Researcher: The target is ribosome maturation factor RimM from a Thermoleophilaceae bacterium.

Target sequence: MPTQGRLVTAGRVGRPHGLDGSFKVERPEHALTIGTAVEVAGIERLVERRAGTAERPLVRLDGVGDRAGAEALRGELLLVRDAEAPANQAKEWLAADLEGCLVAGLGRVRRVVGAPSCDLLELEDGTLVPMISDAVVSIDLAERRIEVDRRFLGLEEEPG

Starting minibinder: SLAELRERVRRENIEEILRLLREYRESGGPSRALREELRRAFRRYNREMRELDDLIAEEEAAQ

This is the structural model for those sequences.
């Protein structure tokens, strides 16, 4: 029963489609491929059917096998677990959320460079950290803490 | 001045790093060569900024 990763919005349940429990996804923000675990109305379900386009997805969730079931969920948020992805440039991070975070072993973020894409973190001492998975190991906004791969950044030198 | 030089060097390095990061994102998956170019660019930035900061500190101490 572990909560692995935090829940993020993948879209909202829209109108039912057909009779098999399928529904349109409003404001989609996730691919919702078959097998994706989605929390809706407090219950975790798996995507069993994925159709439509990226802009107009149709999905069916396990345990929601008829139109009445899909209608009962209409308006509910579809939440998916983010697998603890470090900075996703597509948009999990705002510059204001990152400013002030402590980068372990290096210092606090003074500002973000390359906005609006949030390409680089500038630390208080001028050190730059690129917002890419090769450099950023994890971001925890609740703890205001960022972990980085210092070897990738060239900030660790071998003794002597 | 050293402060003006520092800012110019910082800006030039950041411009190069941002260009490489754009390539990184547009590639859909960075090549080993691009990853190494990025690593070298960050190491150069860190070295040059440290050197300039040291020179500025020496100049200030001499006053």
């Amino acid at each position: 029963m572990p909560t692995q990763g935090r829940l993020v919005t993948a879209g909202r349940v829209g109108r039912p489609h057909g009779l098999d429990g399928s529904f349109k996804v409003e404001r989609p923000e996730h691919a919702l491929t078959i097998g994706t675990a989605v929390e809706v109305a407090g219950i975790e379900r798996l995507v069993e059917r994925r159709a439509g386009t990226a802009e107009r997805p149709l999905v069916r969730l396990d345990g929601v096998g008829d139109r009445a079931g899909a209608e009962a969920l209409r308006g509910e948020l579809l939440l998916v677990r983010d697998a603890e992805a470090p900075a996703n440039q597509a948009k999990e991070w705002l510059a204001a959320d990152l400013e002030g975070c402590l980068v372990a072993g290096l210092g606090r973020v003074r500002r973000v460079v390359g906005a609006p894409s949030c390409d680089l973190l500038e630390l208080e001492d001028g050190t730059l950290v690129p917002m890419i998975s090769d450099a950023v190991v994890s971001i925890d906004l609740a703890e205001r803490r960022i972990e980085v791969d210092r070897r990738f950044l060239g900030l660790e030198e071998e003794p002597g | 001045s050293l402060a003006e030089l520092r800012e110019r060097v910082r800006r030039e390095n950041i411009e190069e790093i941002l260009r490489l990061l754009r390539e990184y994102r547009e590639s859909g998956g960075p090549s080993r060569a691009l990853r190494e170019e990025l690593r070298r660019a960050f190491r150069r930035y860190n070295r040059e900024m440290r050197e300039l900061d040291d020179l500025i500190a020496e100049e200030e101490a001499a006053q």

Modeller: All structures and binding outcomes here are computed predictions rather than measurements.

Researcher: Binder L38, on helix 2, only grazes the target's I132 and F152. What does L38->I do?

Modeller: Predicted stability is about the same, so the starting design remains the baseline. Isoleucine sits more snugly against both residues, and binder F42 reaches target V129, but these contacts apparently add little.

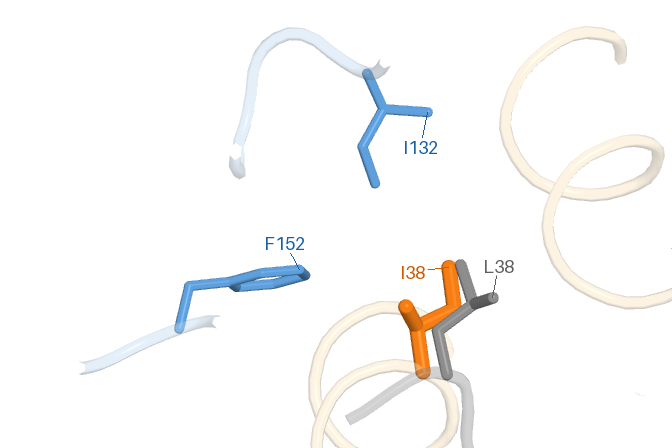
L38->I beside target I132 and F152, with the old side chain gray, the new one orange and target residues blue. In every panel, a dashed line is a polar contact in that particular model; only those that persist from model to model count as bonds in the text.

Researcher: R22, on helix 1, has no lasting contact with the target. What about R22->D?

Modeller: The model sees no real change in stability, and R22 stays. The aspartate lies near the target's negative D119, but any repulsion seems too weak to matter.

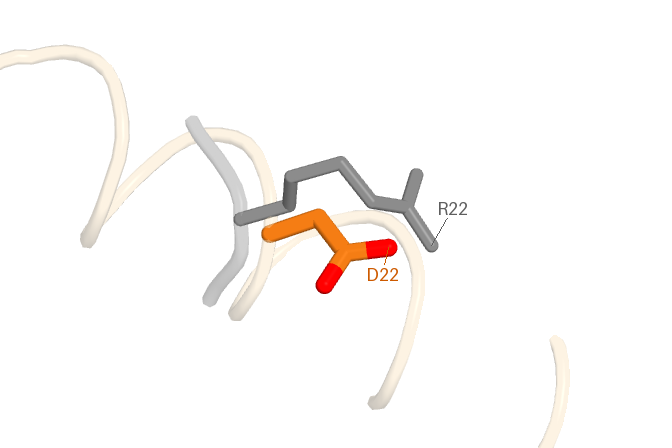
R22->D, with no target residue close enough to draw.

Researcher: And L18->V + L21->F? Both helix 1 leucines rest against target D119 and L120, and L21 also meets P130 and I132.

Modeller: This mutant is predicted to destabilize the complex greatly and is dropped. It has no reliable placement on the target. Shrinking one side chain while enlarging its neighbor may spoil the hydrophobic fit, though neither can be blamed individually.

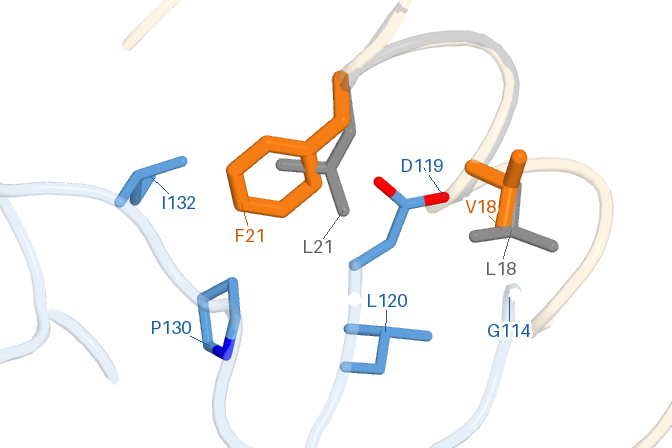
L18->V + L21->F laid onto the baseline pose, near target D119, L120, P130 and I132.

Researcher: Y45, on helix 2, hydrogen-bonds to the target's G126 backbone and leans on L128. How does Y45->N fare?

Modeller: It is predicted to stabilize the complex and becomes the baseline. Asparagine keeps both interactions, while binder R10, N46 and M49 gain packing against target E122, T127 and G126, respectively. The smaller side chain probably lets the binder settle closer.

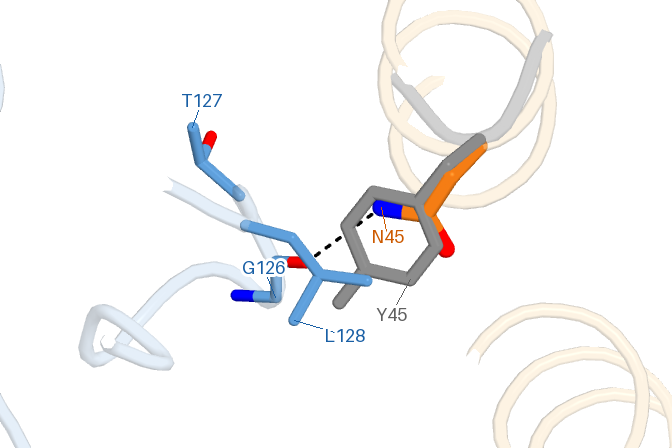
Y45->N near target G126, T127 and L128, with the old binder laid onto the new pose.

Researcher: R6, on helix 1, hydrogen-bonds to the backbone of target D125. What happens with R6->L?

Modeller: The prediction is a less stable complex, so R6 is kept. Leucine cannot donate that bond and loses touch with the target. Binder R10 also ends up near the target's positive R110, which may add to the cost.

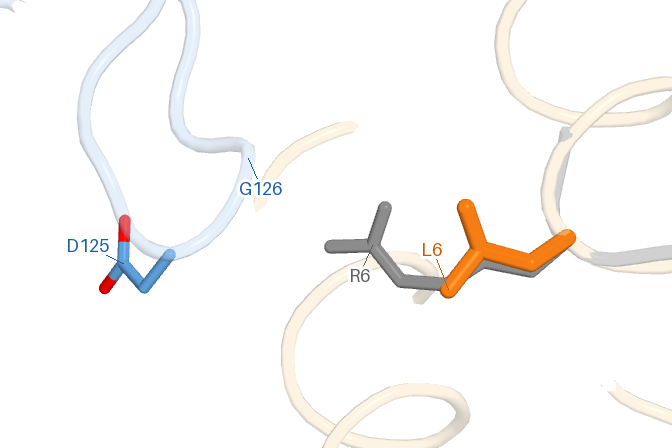
R6->L near target D125 and G126.

Researcher: On helix 2, R39 bonds to the target's R151 backbone and contacts F152, R43 touches G154, and both form salt bridges with E158. What of R39->I + R43->H?

Modeller: Computed stability hardly moves, and the baseline stands. The salt bridges and the R151 bond go, but isoleucine retains F152, and histidine stays against G154, hydrogen-bonding to the backbone there and at L153. Either those bonds compensate or the bridges contribute little.

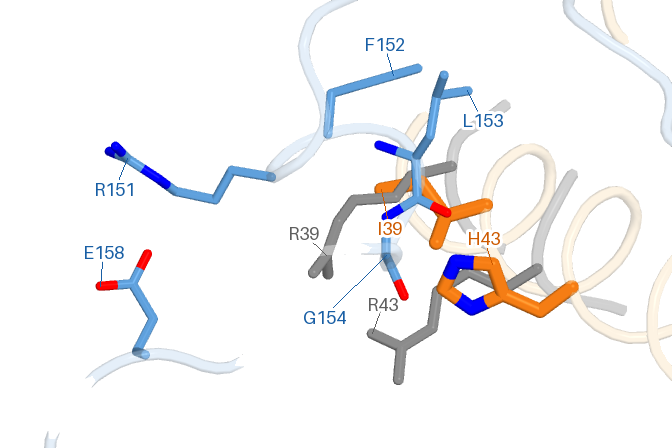
R39->I + R43->H beside target R151, F152, L153, G154 and E158.

Researcher: Binder R10 lies against target E122 in a salt bridge, though close to the positive R111. L38 skims I132 and F152. What does R10->L + L38->P give?

Modeller: A large predicted destabilization, so both are discarded. L10 touches target E122 and L128 without a charge to pair, and P38 makes no consistent contact. The binder shifts, losing contacts including R35's salt bridge to target D134. Both the missing charge and proline's tendency to break helices could contribute.

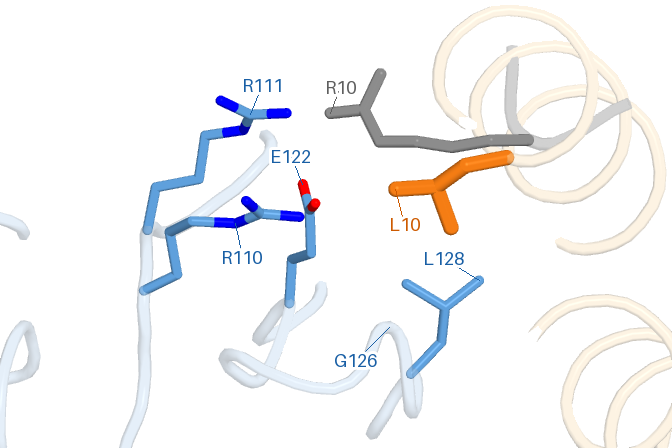
R10->L among target R110, R111, E122, G126 and L128.

Researcher: How about L18->M + Y24->L? In the baseline, L18 contacts target L120, and Y24 contacts I132.

Modeller: The pair is predicted to destabilize the complex and is not kept. Methionine meets target A115 instead of L120, while L24 leaves I132 and just brushes S117. Giving up those large hydrophobic partners is the likely cost, though the mutations' shares are unknown.

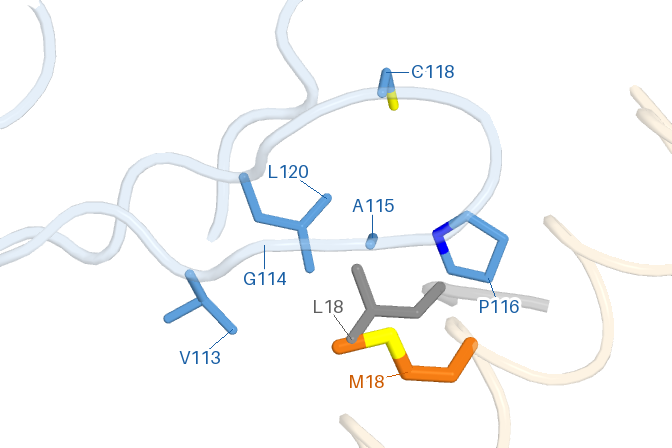
L18->M near target V113, A115, C118 and L120.

Researcher: Binder R22 still has no regular partner. Does R22->A matter?

Modeller: Predicted stability is essentially unchanged, so the baseline holds. Alanine grazes target S117, while binder R25 gains contact with S117 and F42 with target L153. As with aspartate, the result suggests a tolerant position at the interface's edge.

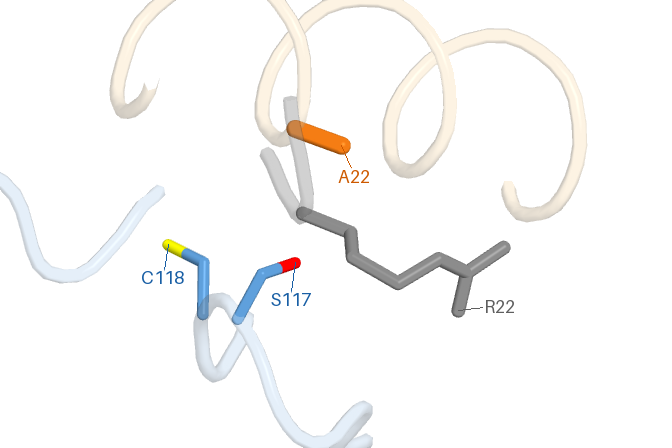
R22->A near target S117 and C118.

Researcher: I14, on helix 1, sits against the target's V113 and L128. What about I14->L?

Modeller: The complex is predicted to be far less stable, and I14 stays. Leucine only skims target L120 and L128, and the binder moves. L18 trades target L120 for A115, L21 loses P130, and R10 loses its packing against E122. The two side chains are isomers, so isoleucine's branch near the backbone probably provides the fit.

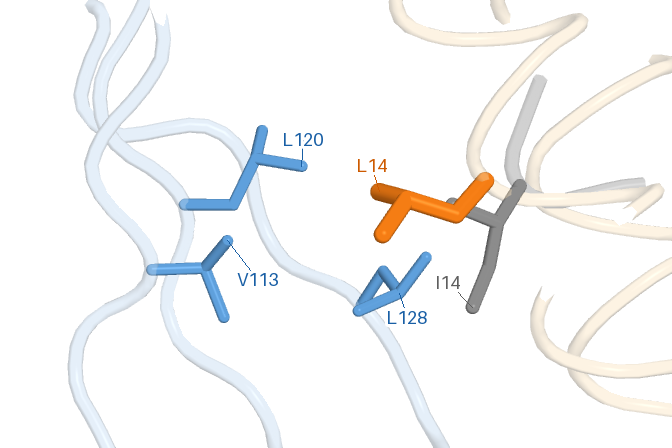
I14->L beside target V113, L120 and L128.

Researcher: N46, on helix 2, contacts target T127 and hydrogen-bonds to the L128 backbone. What does N46->A do?

Modeller: Alanine is predicted to stabilize the complex and joins N45 in the baseline. It gives up the hydrogen bond and lightly touches target T127 and L155, while binder F42 gains L153. That contact has also appeared without benefit, so it is an incomplete explanation. Alanine's small size and preference for helices may help.

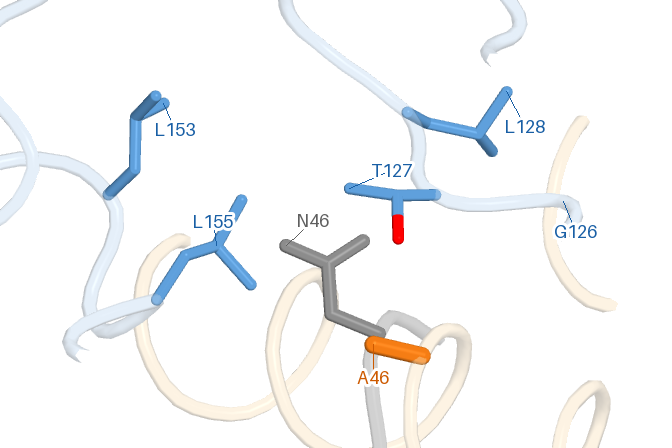
N46->A near target T127, L128, L153 and L155.

Researcher: Binder R10 still pairs with target E122, close to R111. What happens with R10->E?

Modeller: Predicted stability falls sharply, and the mutation is rejected. Glutamate puts a negative charge beside E122, probably turning attraction into repulsion. The binder shifts, and although F42 picks up target L120, it loses L153. Binder I14 also leaves target V113, and N45 loses its bond to G126.

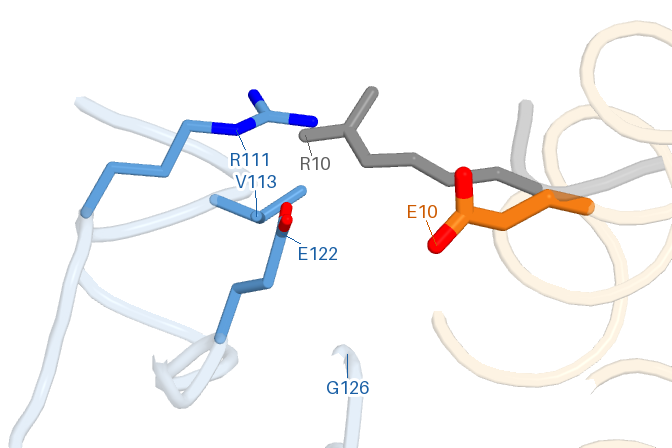
R10->E near target R111, V113, E122 and G126.

Researcher: On helix 1, R22 now brushes target S117, while R25 lies against it and bonds to its backbone. How does R22->S + R25->M fare?

Modeller: Together they are predicted to stabilize the complex, and both enter the baseline. Serine still only brushes S117, but methionine extends across target S117, C118 and I132, and binder R43 gains packing against G154. Methionine's flexible, nonpolar chain plausibly suits that patch, although neither mutation is tested alone.

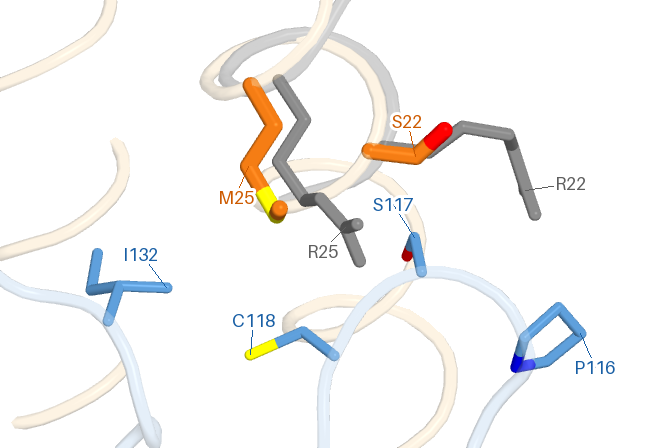
R22->S + R25->M near target P116, S117, C118 and I132.

Researcher: Binder R39 bonds to the target's R151 backbone, contacts F152 and G154, and now pairs with E156. N45 bonds to target G126 and touches L128. What about R39->F + N45->L?

Modeller: A severe destabilization is predicted, so the baseline is retained. The model finds no dependable binding arrangement, leaving the new contacts unknown. Neither replacement side chain can hydrogen-bond, which may matter, but their effects cannot be separated.

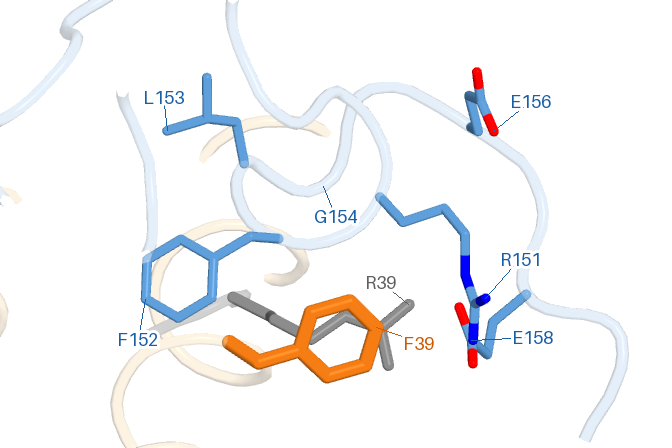
R39->F near target R151, F152, G154 and E156.

Researcher: A33, on helix 2, has no stable target contact. And A33->E?

Modeller: It makes no appreciable difference to predicted stability and is not adopted. Glutamate finds no partner either, presumably because it is away from the interface.

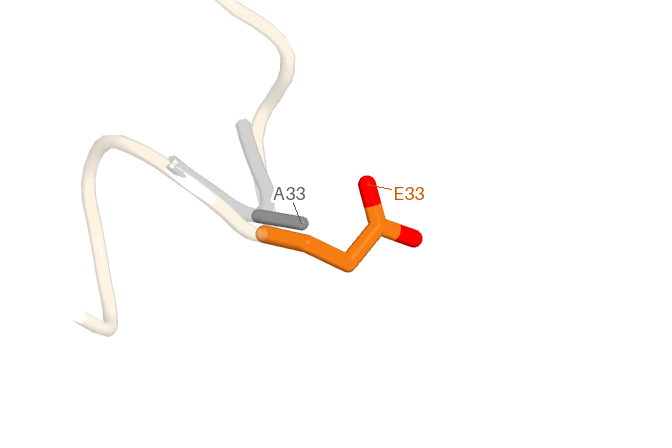
A33->E, with no target residue within drawing range.

Researcher: E16, on helix 1, also lacks a target partner. What does E16->R do?

Modeller: The complex is predicted to be about as stable as before, and E16 remains. Arginine also stays clear of the target, which probably explains why reversing the charge matters so little.

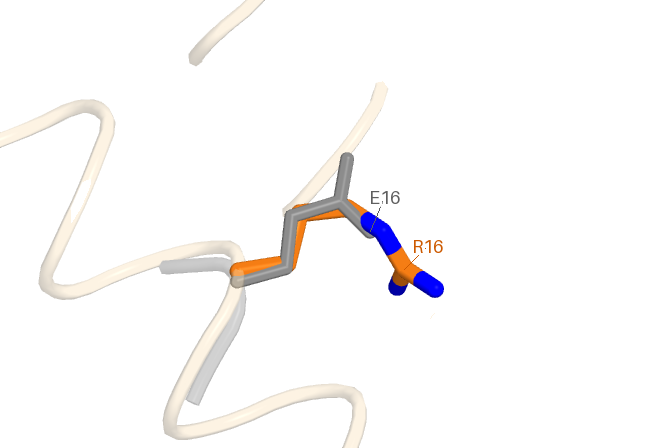
E16->R, with no target residue near enough to show.

Researcher: Binder L21 rests on target P130, while R43 touches G154 and bonds to its backbone. What of L21->F + R43->D?

Modeller: This mutant is predicted to destabilize the complex strongly and is set aside. Phenylalanine reaches target C118, L120, P130 and I132, but aspartate loses the bond and scarcely meets G154. Binder R39 loses its bond to target R151, and F42 loses L153. The ring may crowd the interface, or aspartate may suit the acidic loop poorly. More contacts at one position need not mean a better fit.

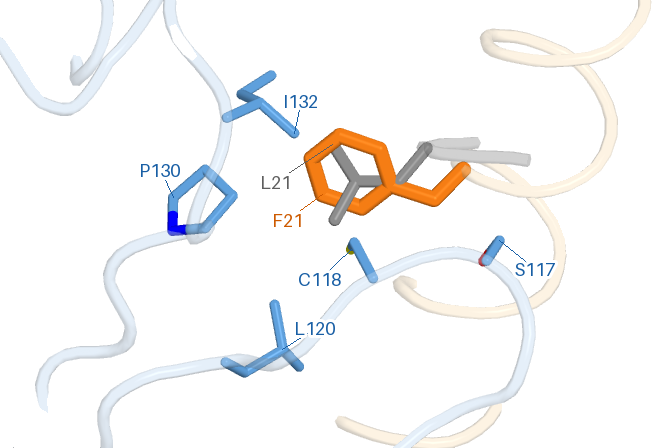
L21->F among target S117, C118, L120, P130 and I132.

Researcher: What about R39->Y alone, given binder R39's contacts with target R151, F152, G154 and E156?

Modeller: Destabilization is predicted, so R39 stays. Tyrosine keeps only G154. The earlier isoleucine mutant also lacked the polar interactions but retained F152, so losing that packing may matter, although H43 could have compensated there.

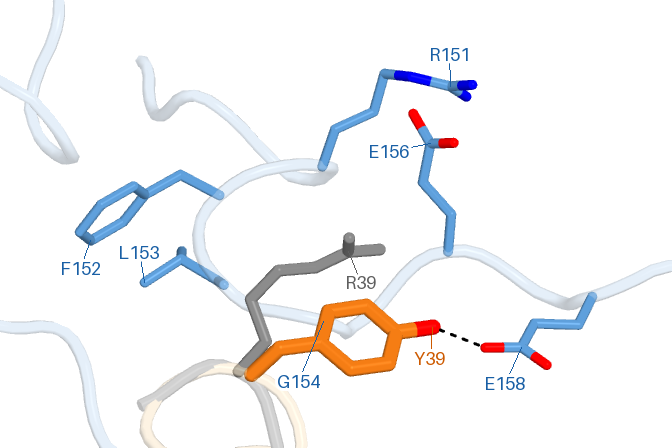
R39->Y beside target R151, F152, G154 and E156.

Researcher: And R10->S, at the binder arginine that pairs with target E122 near R111?

Modeller: Serine is predicted to destabilize the complex and is not kept. It makes no lasting target contact. With the leucine and glutamate mutants, this suggests that the E122 salt bridge outweighs any repulsion from R111.

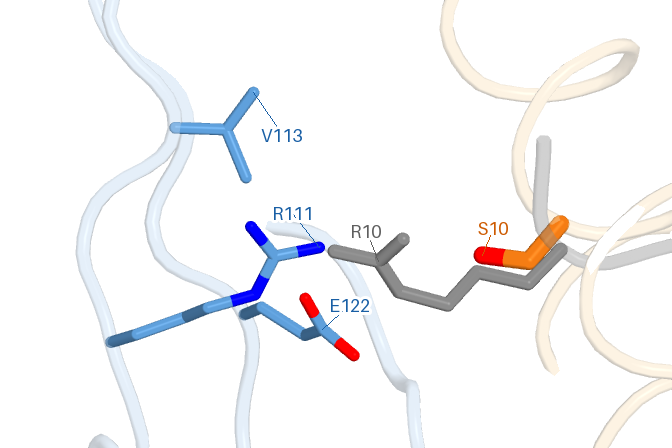
R10->S near target R111, V113 and E122.

Researcher: Which design is best overall?

Modeller: The one carrying Y45->N + N46->A + R22->S + R25->M. It is predicted to form a far more stable complex than the starting design, with a confidently modelled interface.

Final sequence: SLAELRERVRRENIEEILRLLSEYMESGGPSRALREELRRAFRRNAREMRELDDLIAEEEAAQ

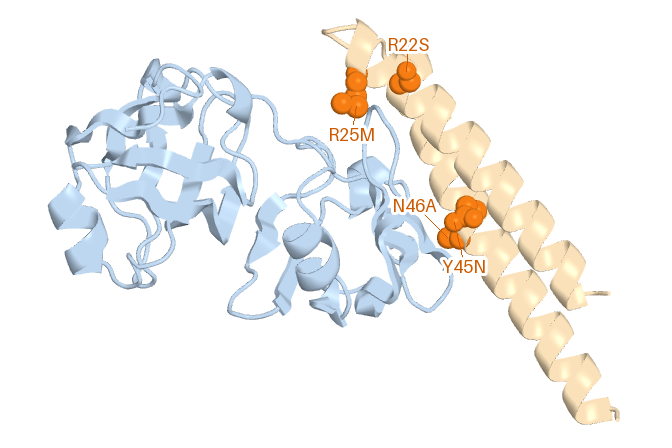
The final complex, with the target pale blue, the binder pale orange and side chains that differ from the start as orange spheres.

Researcher: What does this target want from a binder?

Modeller: The predictions favor a closely fitted hydrophobic face. Binder I14 meets target V113 and L128, and even leucine substitutes poorly. Binder I17, L18, L21 and F42 cover target A115, L120, L128, P130 and L153, while Y24 and M25 meet I132, with Y24 also bonding to D134. Support for the individual side chains at 18, 21, 24 and 25 comes only from paired mutations, and 17 and 42 are untested.

Around that face, the predictions favor binder R10 opposite target E122, arginine over leucine at 6, a small polar N45 bonding to the target's G126 backbone, and a small A46. Binder R39 and R43 suit the target's R151 to E156 stretch, though isoleucine and histidine together do about as well. Binder positions 16, 22 and 33 tolerate the changes tried.

The predictions argue against removing or reversing the charge at binder position 10 and against tyrosine at 39. Less certainly, because they come paired with other mutations, they disfavor phenylalanine at 21 or 39, proline at 38, aspartate at 43 and leucine at 45.